User: What surface does this binder cover on ribosome-binding factor A from Thermodesulfobacteriota?

Target: MDYEIFEGLLSRQPAFSRSERVADLLKEEVARMLLSEVKDPRVQGLVTVISVKVTKDLRHANFSVSVIGGLKEERAAIKGLDKASGFIRRSLGKRLRMRRIPELHFRLDETLKAQEKIEGLLRKIHEEG

Starting binder, a 63-residue minibinder: DIKKQIERLLRQLEYFIKREFRLAYAIKKADPKDKKEIIKTYNKVKKEISFLIIMLIELIIEQ

The predicted pose of the binder on its target:
């Protein structure tokens, strides 16, 4: 889909906000890049994009991610994503042909993280009887 | 390399499927007041599994 069609969809579809449509597009494209193009071993194959929120002015994209591993791996993955954010943003600019790619911000998904403690406690109780 | 991309995707799927089973068990054992938040997380995990399966199918078809 070229830039003109994308712009038309953003401006002519009253049922969907522009920021939501950009968020969906960014989730798909960044998810693919994390499988193939981002080579950092702290990130590659370990990070899944759960959701993306884009600000109404389209200047910021907030990614909530899940990381395979514990606290050490989570912290390392966020550092790796932050370090790769410039590369990711430049690659998106080439792939999407948008006038402006939002700044990319990465954080752990709070909902998934909050439930990990409960999952761990329930598994421990099950094992102990 | 497509083989490695598939391996990474399968590893992510395995992680979320295992988590789906743990969340299903947690829903069964939780107090009624706690079930809502656990169900929200469970549905989030299921949605991500579906997204990852679609990505896997797309990777295979592109070959």
């Amino acid at each position: 889909m070229d830039y003109e069609i994308f712009e038309g969809l953003l401006s002519r579809q009253p049922a969907f906000s522009r920021s939501e449509r950009v968020a969906d597009l960014l989730k798909e494209e960044v998810a693919r890049m994390l499988l193939s193009e981002v080579k950092d071993p702290r990130v590659q194959g370990l990070v899944t994009v759960i959701s993306v929120k884009v600000t109404k002015d389209l200047r910021h994209a907030n990614f909530s991610v899940s990381v395979i591993g514990g606290l050490k791996e989570e912290r390392a993955a966020i550092k790796g994503l932050d370090k790769a954010s410039g590369f990711i943003r430049r690659s998106l600019g080439k792939r999407l042909r948008m006038r402006r790619i939002p700044e990319l911000h990465f954080r752990l998904d709070e909902t998934l993280k909050a439930q990990e403690k409960i999952e761990g406690l329930l598994r421990k109780i099950h094992e102990e009887g | 390399d497509i083989k490695k991309q598939i391996e990474r995707l399968l590893r992510q799927l395995e992680y979320f499927i295992k988590r789906e089973f743990r969340l299903a068990y947690a829903i069964k054992k939780a107090d009624p007041k706690d079930k809502k938040e656990i169900i929200k997380t469970y549905n989030k995990v299921k949605k991500e599994i579906s997204f990852l399966i679609i990505m896997l199918i797309e990777l295979i078809i592109e070959q």

Advisor: Its two helices cover the target helix bearing K27, R32 and L35, the strand bearing T48 and I50, and the C-terminal stretch around E119. All structures and binding effects here are computed and would need experimental testing.

User: Replacements are always in the binder, and each step is compared with the running best. Initially, L9 rests on target L35, Y15 on I68, and K44 reaches I50, D109, T111 and L112. Do L9->Y, Y15->F and K44->Y improve predicted recognition?

Advisor: No, it worsens greatly, and no reliable binding mode emerges. Tyrosine cannot keep K44's salt bridge to D109, but any of these replacements could be responsible.

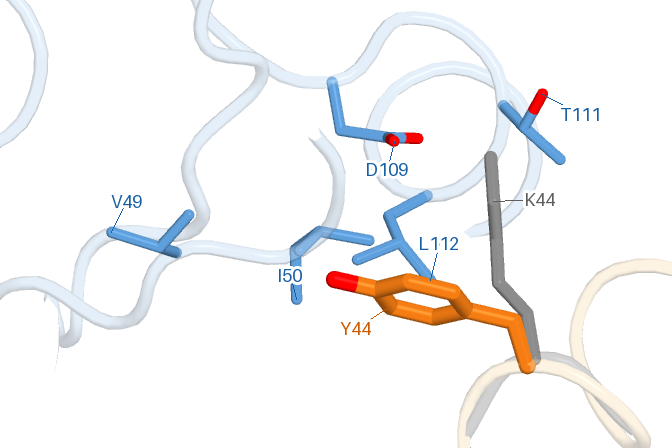
K44->Y overlaid on the earlier pose near target D109 and T111, with old side chains gray, new ones orange and target residues blue. These views use one predicted model apiece and draw its polar contacts as dashes; some don't hold up in repeat predictions, and the text doesn't count them.

User: E37 grazes target Q115. Is the E37->F variant predicted to bind more strongly?

Advisor: No, more weakly. The ring meets target A114, Q115 and I118, but binder R19 loses its salt bridge to E119, and Y25 its hydrogen bond to H126. Those losses may outweigh the packing.

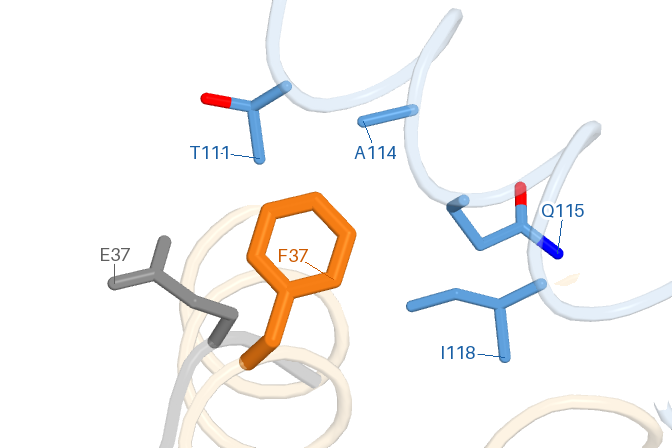
E37->F near target A114, Q115 and I118.

User: T41 lies against target Q115. Would you expect T41->A to help engagement?

Advisor: Yes, it should help, and this becomes the running best. Alanine still touches Q115, while binder K40 and K44 settle against T111 and K44 leaves I50. A smaller side chain may let the helix seat better.

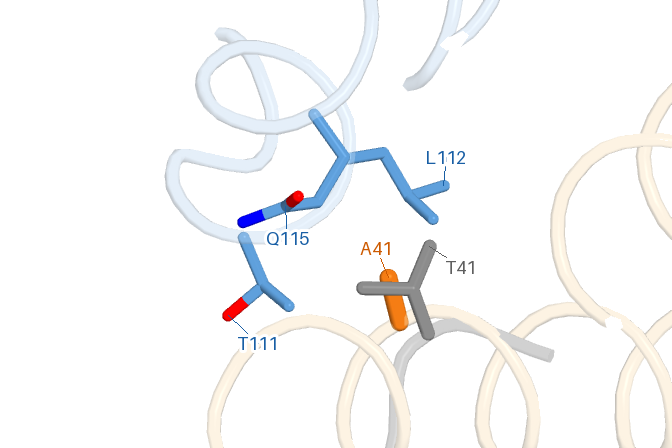
T41->A near target T111, L112 and Q115.

User: D1 has no steady partner, R19 engages target L112 and E119, and M55 covers A31, R32 and L35. Do D1->S, R19->L and M55->I reduce predicted affinity?

Advisor: No, they raise it, and all are kept. I55 lies against target E28 and R32, while S1 and L19 make no lasting contact. R19's salt bridge appears dispensable, though the contacts leave the gain unexplained.

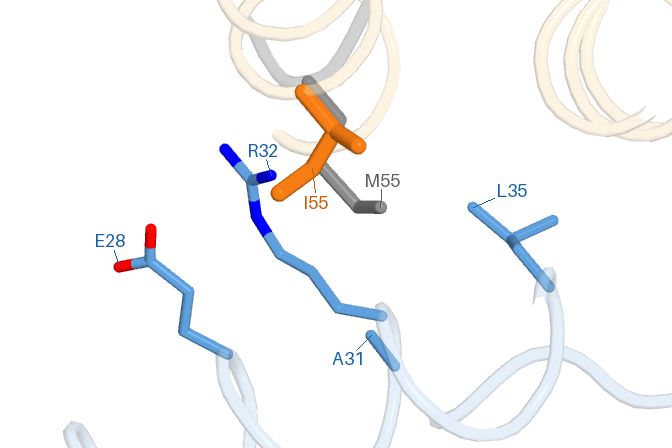
M55->I near target E28, A31, R32 and L35.

User: R11 brushes target L46 and I68, while E37 and I61 have no steady partners. Categorise R11->K, E37->F and I61->A: predicted to enhance affinity, reduce it, or neither.

Advisor: Affinity-enhancing in the model, giving a new running best. K11 skims I68, A61 stays free, and F37 meets target T111, K117 and I118. Binder L23 and Y25 gain L122 and I125, and D31 pairs with K124. E37->F hurt earlier, so its value may depend on the surrounding residues, or its companions may supply the gain.

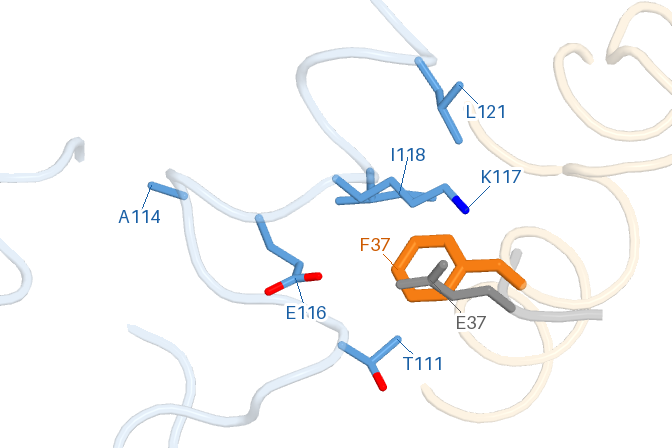
E37->F near target T111, K117 and I118.

User: Q5 touches target L35 and S36. Does Q5->D improve predicted recognition?

Advisor: No, recognition is about the same, so Q5 stays. The shorter aspartate touches only S36. Binder Q12 gains packing on T48 and I68 while F16 loses I50, changes that may offset each other.

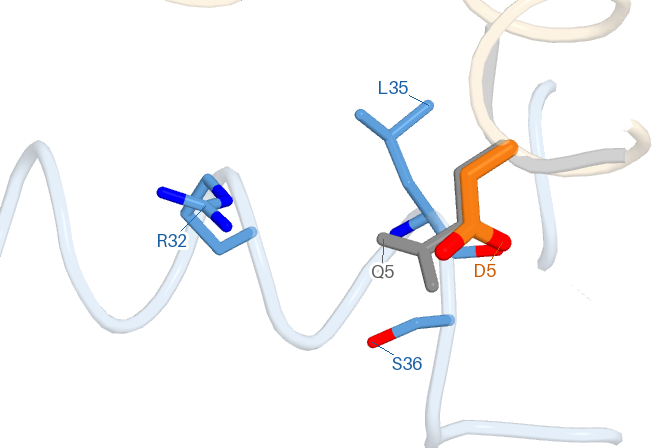
Q5->D near target L35 and S36.

User: E58 forms a salt bridge with target R32, close to the like-charged E28. Is E58->D predicted to bind more strongly?

Advisor: No, it appears comparable and is not adopted. Aspartate remains near E28 but loses R32, suggesting that this bridge contributes little.

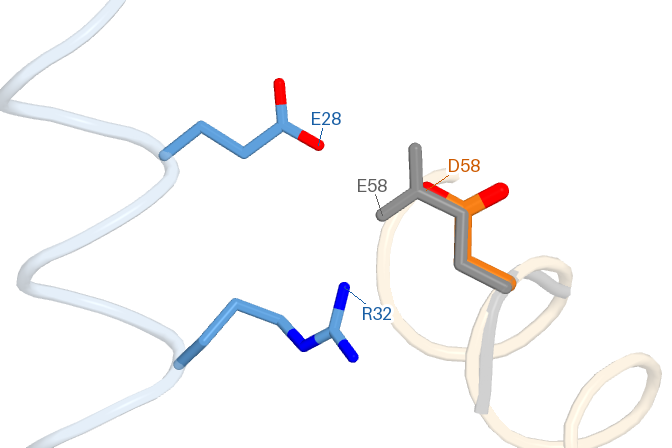
E58->D near target E28 and R32.

User: Q5 touches target L35 and S36, I38 rests on L121, and E58 pairs with R32. Would you expect Q5->M, I38->A and E58->D to help?

Advisor: No, engagement seems unaffected, and the running best stands. M5 additionally reaches R32, A38 hardly meets L121, and D58 loses its bridge. Binder D34 pairs with target K124, so gains may balance losses.

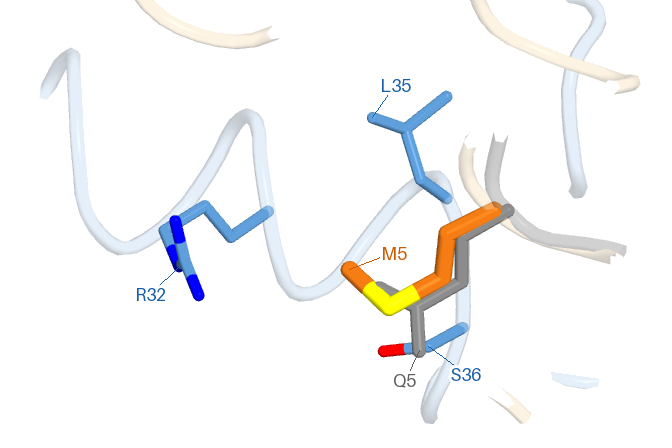
Q5->M near target R32, L35 and S36.

User: R22 engages target E119 and L122, A41 sits against I118, and K44 holds D109 and T111. Do R22->E, A41->G and K44->W reduce predicted affinity?

Advisor: Yes, sharply, leaving no dependable pose. Glutamate could repel E119, glycine could loosen the helix, and tryptophan cannot form a salt bridge with D109. Their effects cannot be separated.

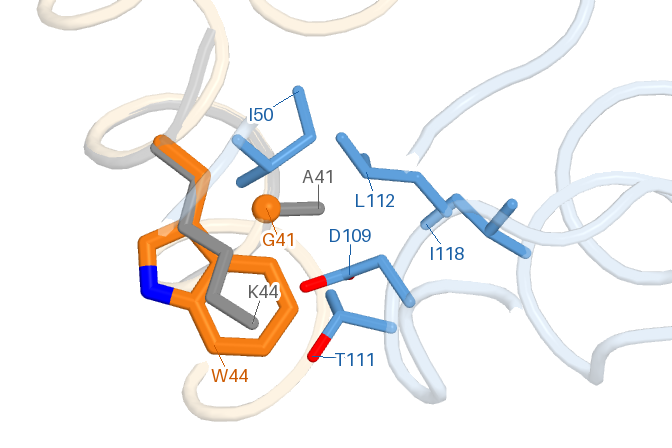
K44->W and A41->G overlaid on the earlier pose near target D109, T111 and I118.

User: F16 covers target T48 and I50, R22 pairs with E119, and I55 touches E28 and R32. How would the predictions categorise F16->Y, R22->A and I55->R?

Advisor: As strongly affinity-reducing, with no trustworthy placement. Possible causes are a buried hydroxyl against the strand, the missing E119 bridge, or a positive charge beside R32.

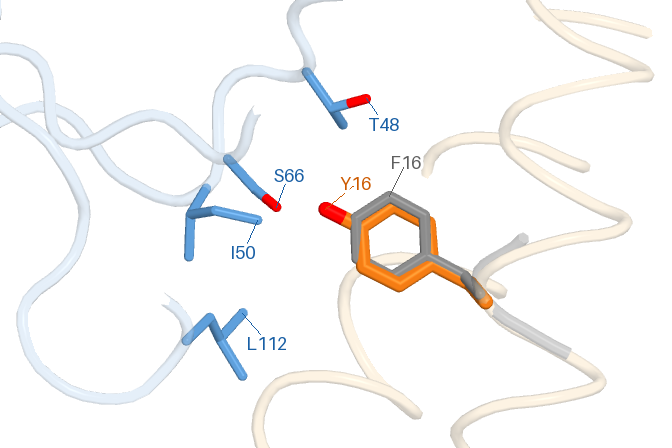
F16->Y overlaid on the earlier pose near target T48 and I50.

User: Q5 touches target L35 and S36, F16 covers T48 and I50, and E62 pairs with R32. Do Q5->D, F16->L and E62->K improve predicted recognition?

Advisor: No, it becomes far worse. D5 keeps both neighbours, but L16 only grazes T48, and K62 has no stable partner. Since Q5->D alone was neutral, the lost ring or the reversed charge is the likelier cause.

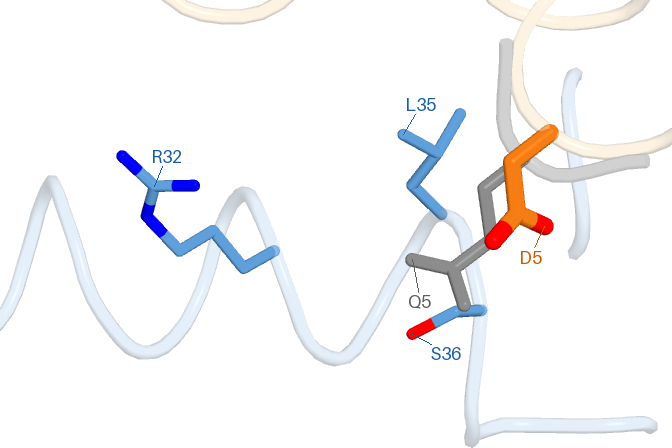
Q5->D near target R32, L35 and S36.

User: A30 skims target I125, I38 rests on L121, and E48 pairs with K27 while lying over T48 and I50. Is the variant with A30->V, I38->M and E48->F predicted to bind more strongly?

Advisor: No, far more weakly, and its position is uncertain. Phenylalanine would remove the K27 bridge and might crowd the strand, though the other replacements could contribute.

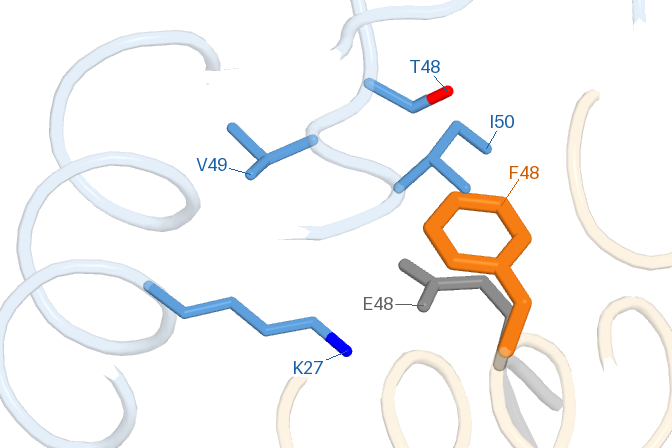
E48->F near target K27, T48 and I50.

User: L9 rests on target L35. Would you expect L9->F to help?

Advisor: No, it should greatly hinder engagement, and no convincing pose remains. This lone replacement suggests that the space beside L35 suits leucine but not an aromatic ring, which also fits the earlier result involving L9->Y.

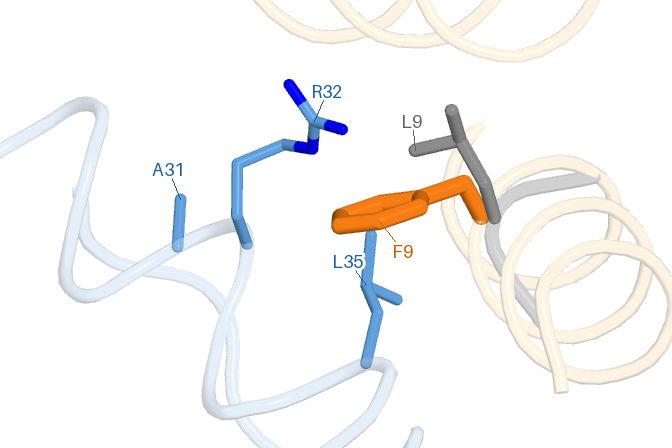
L9->F overlaid on the earlier pose near target A31, R32 and L35.

User: K11 brushes target I68, Y15 lies against it, and E48 pairs with K27. Do K11->R, Y15->Q and E48->R reduce predicted affinity?

Advisor: Yes, severely, with no settled binding mode. K11->R restores the starting residue, so suspicion falls on losing the ring against I68 or, as with E48->F, losing K27's acidic partner.

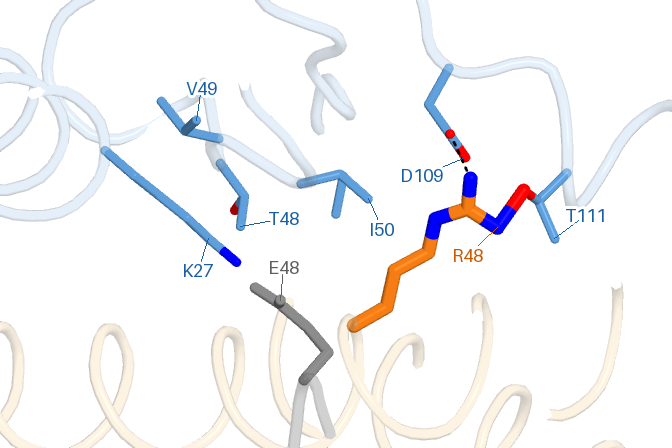
E48->R near target K27, T48 and I50.

User: L19 grazes target L122, R22 engages E119 and L122, and D34 touches L121. Categorise the predicted effect of L19->N, R22->M and D34->S.

Advisor: Strongly affinity-reducing, and the binder cannot be placed reliably. Every variant lacking R22 has fared badly, which points to its E119 bridge, although each carried other replacements.

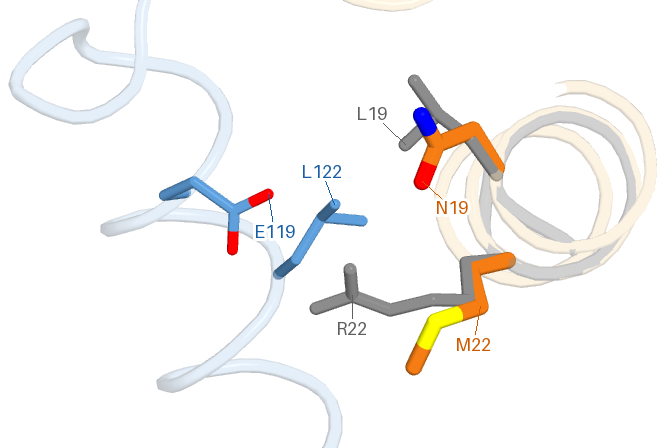
R22->M and L19->N overlaid on the earlier pose near target E119 and L122.

User: K29 lies against target I125. Does K29->Y improve predicted recognition?

Advisor: No, it is essentially unchanged, so K29 stays. Tyrosine also rests on I125, suggesting that either side chain can cover it. Binder Y15 gains a hydrogen bond to Q115, while L23 and A41 lose their packing.

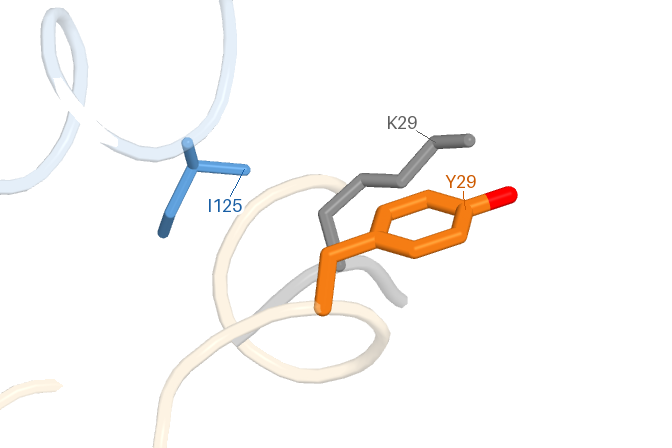
K29->Y near target I125.

User: Which design is best overall, and what does this target want?

Advisor: The best carries D1->S, R11->K, R19->L, E37->F, T41->A, M55->I and I61->A. It has a confidently modelled interface and is predicted to bind far better than the start.

Its sequence is: SIKKQIERLLKQLEYFIKLEFRLAYAIKKADPKDKKFIIKAYNKVKKEISFLIIILIELIAEQ

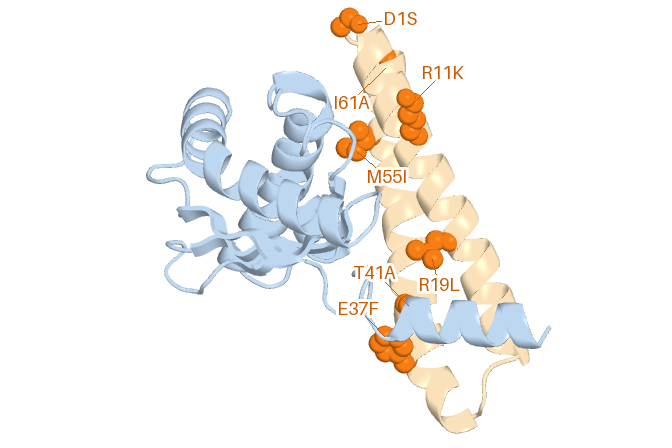
The final complex, with the target pale blue, the binder pale orange and changed side chains as orange spheres.

The predictions favor a snug nonpolar core: binder L9 on target L35, Y15 on I68, F16 on T48 and I50, and F51 on A31. Along the target's C-terminal helix, they favor a small alanine at binder position 41, with L23, Y25 and F37 covering I118, L122 and I125, although F37 appears only to suit some sequence contexts.

They also favor complementary charges: binder R22 with target E119, K44 with D109, E48 with K27, and E62 with R32. Binder R8 and Q12 add hydrogen bonds to the target's backbone, while positions 5, 29 and 58 tolerate the alternatives tried.

The clearest thing to avoid is an aromatic ring at position 9. Replacing F16, R22, K44 or E48 also looks risky, though that evidence comes only from combined replacements.